# Side-chain edits in a nanobody against a PadR family regulator

The nanobody covers a largely helical surface of its target, a bacterial transcriptional regulator of the PadR family. Leucine, valine, isoleucine and alanine make much of this surface hydrophobic, while charged side chains and a stretch of loop backbone offer polar contacts. All structures and binding outcomes described here are computed predictions, not measurements.

Target sequence: MTVAASRRTELLRGVLDLCLLAVISESPAYGYEMTKRLGDRGLVRVGEGSIYPLLGRLERDGLVETYRARSSNGGPPRKYYRPSQAGRVALAIGLPEWRATRDAVDAVLASARIEGAS

Starting nanobody: QVQLQESGGGLVQAGGSLRLSCAASGRISSSQAMGWFRKAPGKEREFVAAIDGGSGTIYYADSVKGRFAFSRDNAKNTVYLQMNSLKPEDTAVYYCVAQKPPTGDGEYGFFSFYWGQGTQVTVSS

In the starting model, Phe110 and Phe111 of the binder's third complementarity-determining region (CDR3) lie around target Leu18 and form backbone hydrogen bonds to target Asp17. CDR2 and the framework cover the target helix bearing Ala86, Val89 and Ile93. Each mutant is made from and compared with the reference, the best design so far, which is initially the starting nanobody. All edits are in the binder.

## Asp52→Thr and Phe113→Leu

If Asp52→Thr and Phe113→Leu are introduced, binding is predicted to stay about the same. In CDR2, threonine rests against target Ile93 as aspartate does, suggesting that this contact needs no charge. In CDR3, the smaller leucine loses phenylalanine's contact with target Leu63. The reference is unchanged.

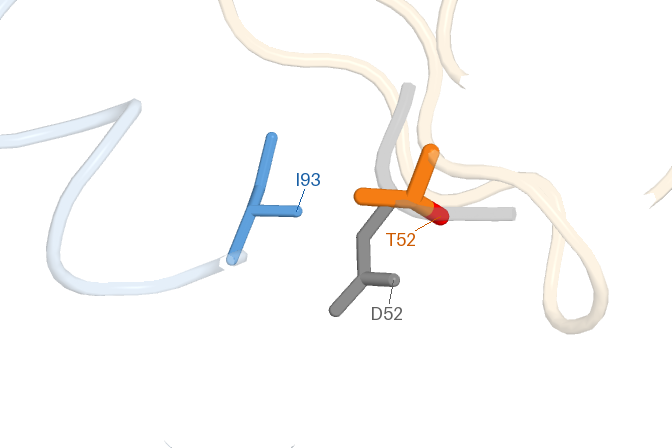
Asp52→Thr beside target Ile93, with the old side chain gray, the new one orange and the target blue. Only one of the repeated predictions is pictured each time, with dashes for its possible hydrogen bonds; only those that persist from model to model count as bonds in the text.

## Glu107→Gly and Phe111→Leu

The mutant carrying Glu107→Gly and Phe111→Leu behaves in the model much like the reference, which is retained. Glycine removes a CDR3 salt bridge to target Arg60. Leu111 preserves the backbone hydrogen bonds to target Asp17 and Arg57 and still meets target Leu18, Leu21, Leu58 and Leu63, which may explain the tolerance. It no longer reaches target Ala90, and binder Phe110 loses target Gly94.

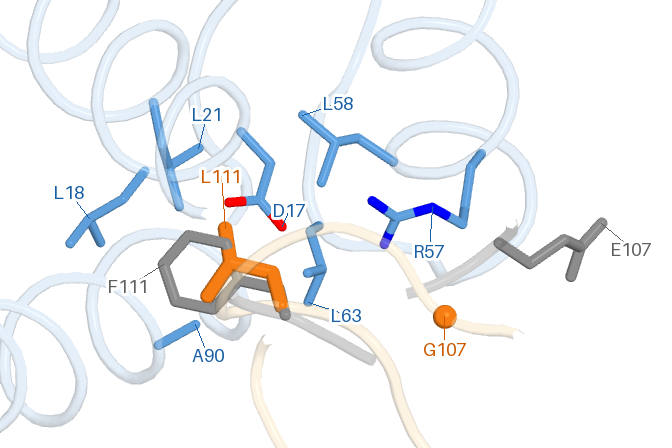
Phe111→Leu and Glu107→Gly with target Asp17, Leu18, Leu21, Arg57, Leu58, Leu63 and Ala90.

## Ile51→Arg

Predicted affinity after Ile51→Arg is reduced, and the edit is discarded. The original CDR2 isoleucine only grazes target Ile93, and the mutant cannot be placed reliably, so contacts do not explain the loss. This position usually faces a nanobody's core, where a charge could disturb the fold.

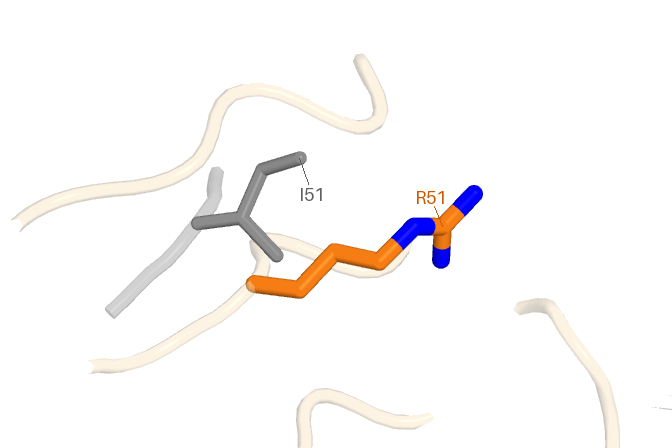
Ile51→Arg, with no target residue near enough to draw.

## Tyr59→Ser and Phe113→Trp

When Tyr59→Ser and Phe113→Trp enter the reference, modelled binding is greatly weakened. In the reference, Tyr59 of CDR2 spans target Val89, Ala92 and Ile93, and Phe113 meets target Leu63; the mutant has no dependable binding geometry. Serine may be too short or tryptophan too bulky, but their effects cannot be separated. Neither is kept.

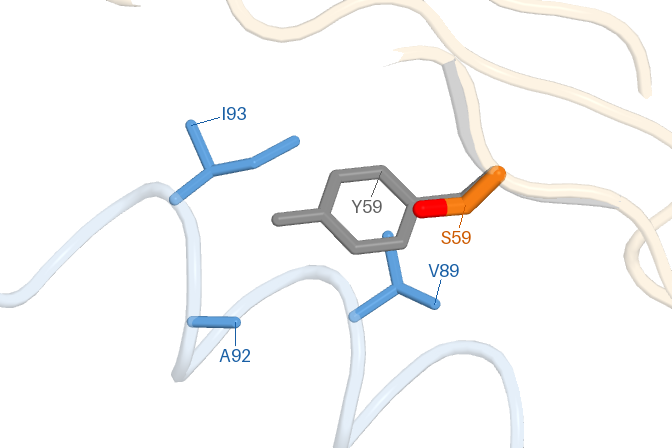
Tyr59→Ser, overlaid on the earlier design's pose, with target Val89, Ala92 and Ile93.

## Tyr59→Gln and Ser112→Leu

After Tyr59→Gln and Ser112→Leu, the nanobody is expected to bind about as before. Glutamine retains target Val89 and Ile93 but loses Ala92, while Leu112 in CDR3 leans against target Arg57, which serine only brushes. Elsewhere, target Leu63 exchanges binder Phe113 for Phe37, and binder Phe47 loses target Gln85. Gains and losses may cancel, and the reference stands.

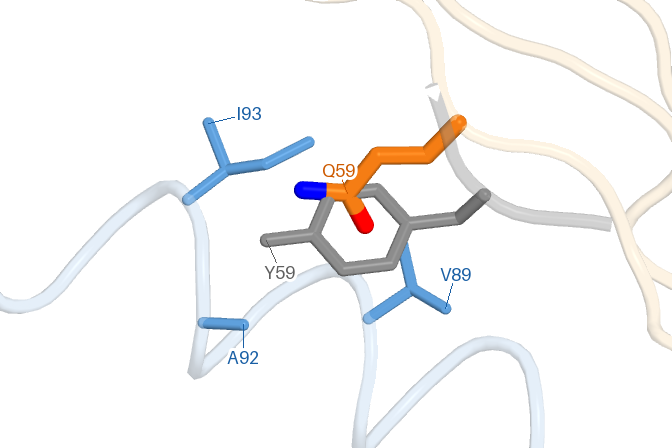
Tyr59→Gln with target Val89, Ala92 and Ile93.

## Gly109→Gln and Phe110→Tyr

Computed binding after Gly109→Gln and Phe110→Tyr is far weaker, and both are discarded. In the reference, Gly109 skims target Gly14, Asp17 and Arg57, while Phe110 nestles among target Val15, Leu18, Gly94, Glu97 and Trp98. The mutant yields no trustworthy complex. A side chain at 109 could crowd the loop, or the tyrosine hydroxyl could be costly to bury; neither edit is tested alone.

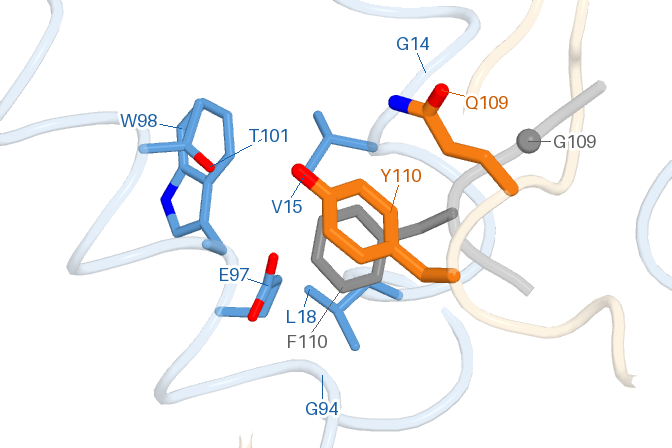
Phe110→Tyr and Gly109→Gln with target Gly14, Val15, Leu18, Gly94, Glu97, Trp98 and Thr101.

## Gly54→Arg and Pro102→Phe

If Gly54→Arg and Pro102→Phe are introduced, binding is predicted to improve. Neither original residue engages the target consistently. Phe102 in CDR3 now lies against target Gly14 and Val15, and Arg54 in CDR2 lightly touches target Glu97. Added nonpolar burial and complementary charge are both plausible contributors. This mutant becomes the reference.

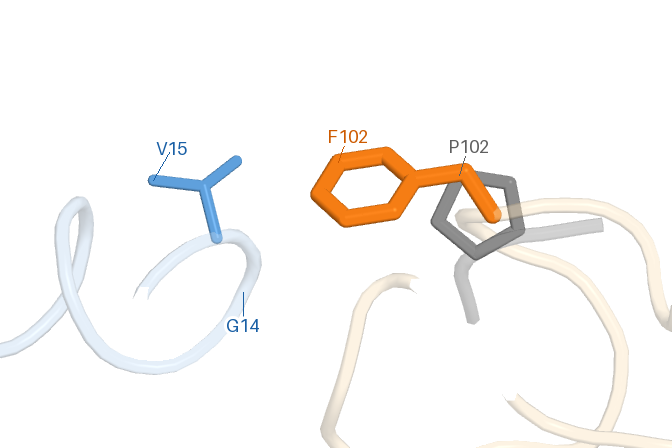
Pro102→Phe with target Gly14 and Val15.

## Tyr59→Asn

The Tyr59→Asn mutant behaves in the model as a severely compromised binder and is set aside. Tyrosine contacts target Val89 and Ile93 in the current reference, whereas asparagine reaches only Val89. Since glutamine, one methylene longer, keeps both in a tolerated mutant, reach along this helix appears to matter.

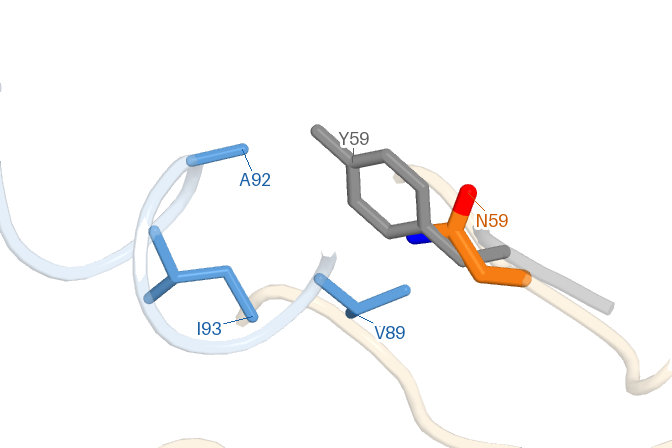
Tyr59→Asn with target Val89, Ala92 and Ile93.

## Gly104→Leu

Predicted affinity after Gly104→Leu is essentially unchanged. Neither residue at this CDR3 position makes a lasting target contact, so the added hydrophobic group apparently finds no partner here. The reference keeps glycine.

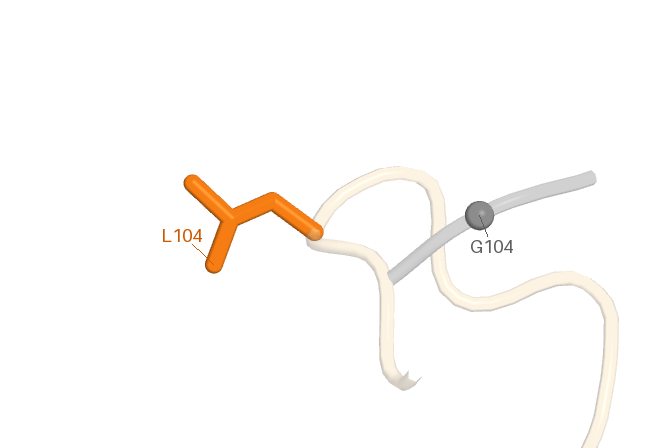
Gly104→Leu, with the old binder overlaid on the new pose and no target residue near enough to draw.

## Tyr59→Lys and Phe113→Leu

When Tyr59→Lys and Phe113→Leu enter the reference, computed binding weakens sharply, and neither is retained. The original residues contact target Val89 and Ile93, and target Leu63, respectively; the mutant's placement is uncertain. Because Leu113 is tolerated alongside Thr52, suspicion falls on lysine's charge beside a hydrophobic patch, although this pair does not isolate it.

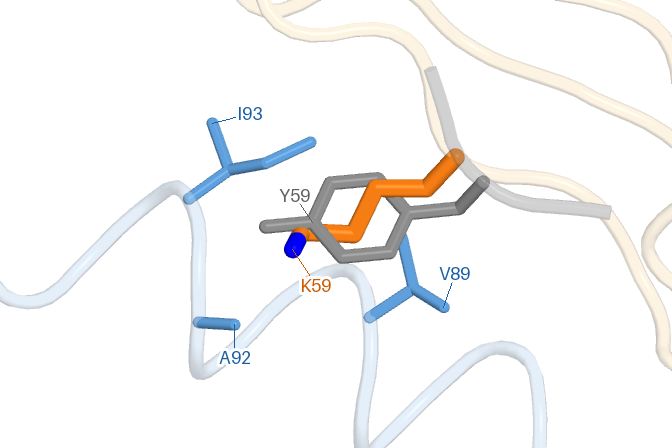
Tyr59→Lys with target Val89, Ala92 and Ile93.

## Pro101→Glu

After Pro101→Glu, the nanobody is expected to bind much as before. This CDR3 position has no persistent target contact with either residue, which may be why it accepts a charge. The edit is not carried forward.

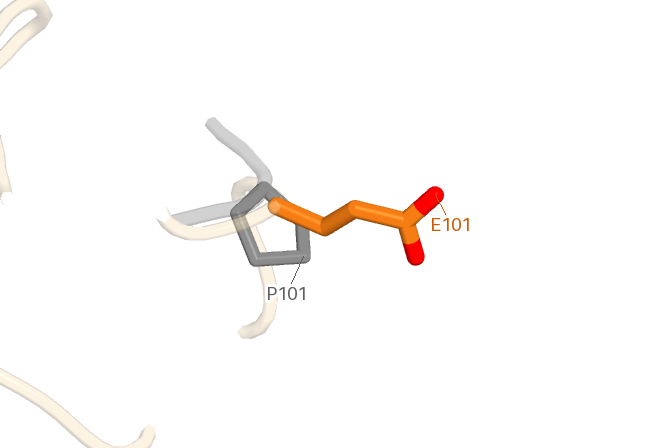
Pro101→Glu, with no target residue near enough to draw.

## Gly109→Leu and Phe113→Ile

Modelled binding after Gly109→Leu and Phe113→Ile is far weaker, so the reference stands. Gly109 sits lightly against target Arg13, Gly14, Asp17 and Arg57, and Phe113 against target Leu63, but the mutant's contacts cannot be assigned reliably. Both mutants that replace Gly109 fare badly, suggesting a need for glycine's size or flexibility, though each carries another edit.

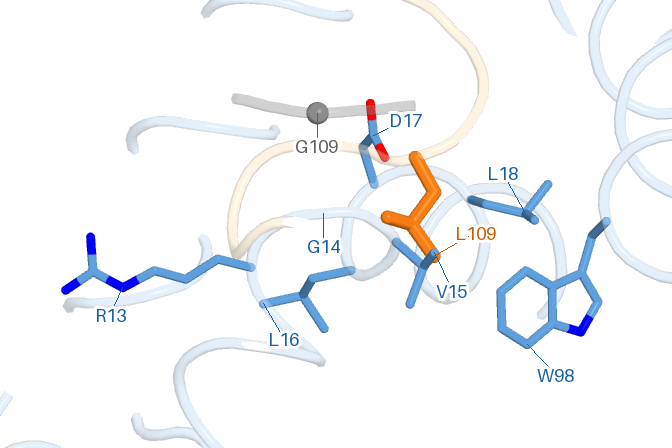
Gly109→Leu, overlaid on the earlier design's pose, with target Arg13 through Leu18 and Trp98.

## Gly106→Ala

If Gly106→Ala is introduced, binding is predicted to improve. Glycine has no stable partner on the target, whereas alanine rests against target Arg13. Its methyl group probably adds contact surface and may also restrain CDR3. The edit joins Arg54 and Phe102 in the reference.

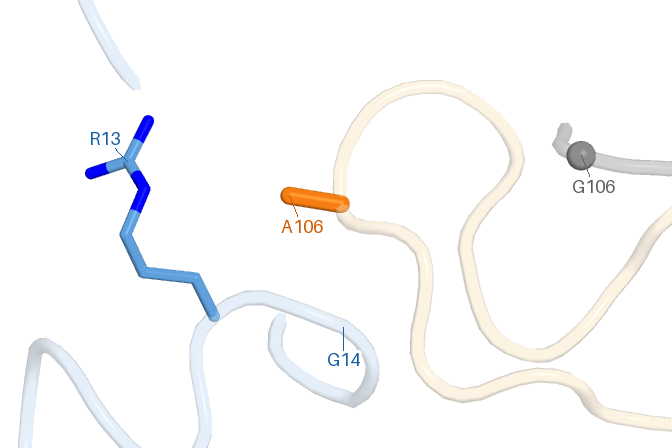
Gly106→Ala with target Arg13 and Gly14, the old binder overlaid on the new pose.

## Ala50→Ile

The Ala50→Ile mutant behaves in the model as a weaker binder and is discarded. This CDR2 position trades a glancing contact with target Val89 for one with Ile93. Binder Arg45 and Phe110 gain packing against target Asp61 and Trp98, respectively, while binder Phe102 and Phe113 lose target Val15 and Leu63. These scattered changes suggest that the larger, branched side chain shifts how the nanobody sits.

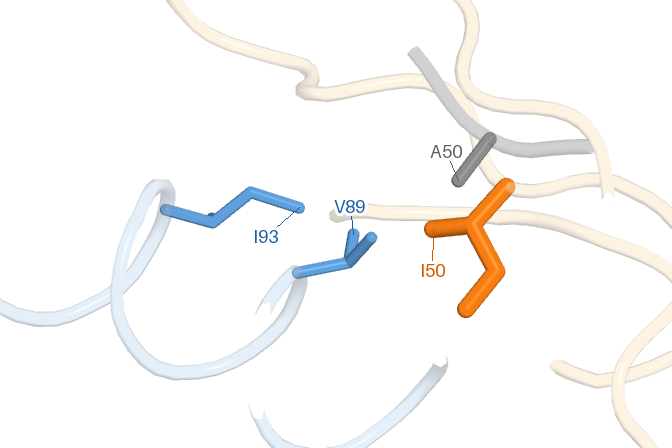
Ala50→Ile with target Val89 and Ile93.

## Ala33→Pro and Gly104→Leu

Predicted affinity after Ala33→Pro and Gly104→Leu is improved, and both are kept. Proline preserves alanine's contact with target Ile93 and may stiffen CDR1. Gly104 grazes target Gly14 in this reference, and leucine extends that light contact to Val15 and Trp98. Binder Phe102 meanwhile exchanges target Gly14 for Trp98. Leu104 alone is neutral before Ala106 is present, so the gain may come from proline or from the combination.

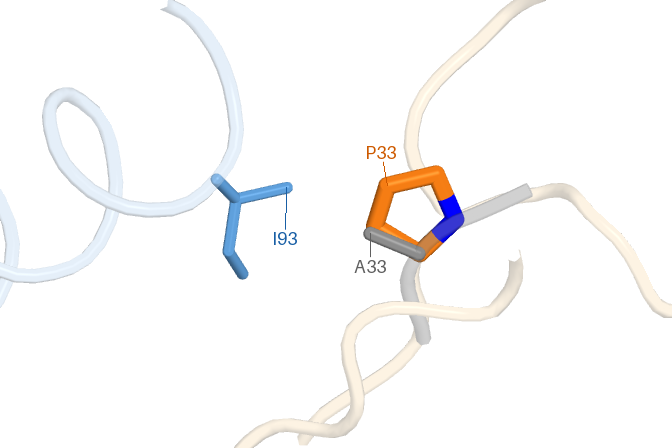
Ala33→Pro with target Ile93.

## The resulting design and the target's preferences

The best design combines Ala33→Pro, Gly54→Arg, Pro102→Phe, Gly104→Leu and Gly106→Ala. It is predicted to bind far better than the starting nanobody, with a confidently modelled interface.

Final nanobody: QVQLQESGGGLVQAGGSLRLSCAASGRISSSQPMGWFRKAPGKEREFVAAIDGRSGTIYYADSVKGRFAFSRDNAKNTVYLQMNSLKPEDTAVYYCVAQKPFTLDAEYGFFSFYWGQGTQVTVSS

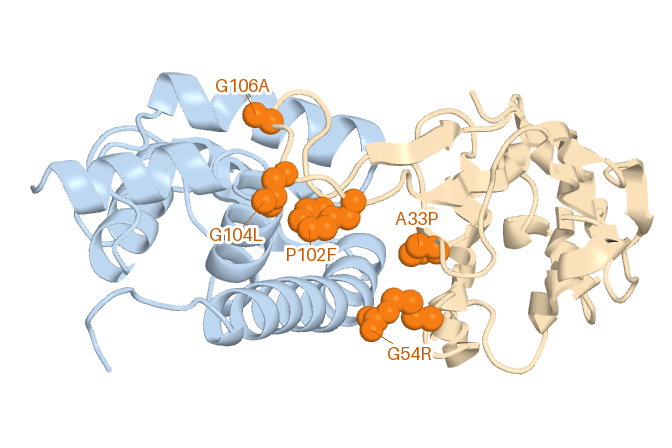
The final complex, with the target pale blue, the binder pale orange and side chains that differ from the start as orange spheres.

The predictions favor a hydrophobic CDR3 anchor around target Leu18, with backbone hydrogen bonds to target Gly14 and Asp17. Binder Phe110 and Phe111 supply it, and leucine appears acceptable at 111. Along the target helix bearing Val89 and Ile93, they favor a long, uncharged side chain such as tyrosine at binder position 59, supported by Pro33, Phe37, Phe47 and Asp52. Binder Phe113 and Trp115 cover the region of target Asp61 and Leu63.

Predicted gains accompany nonpolar additions near the target's Arg13 to Val15 loop: alanine at binder position 106 and, each with a partner edit, phenylalanine at 102 and leucine at 104. The salt bridge from binder Glu107 appears dispensable. The predictions disfavor isoleucine at binder position 50, arginine at 51 and asparagine at 59. Less certainly, because the evidence comes from paired edits, they also disfavor serine or lysine at 59, tyrosine at 110 and bulky replacements for Gly109.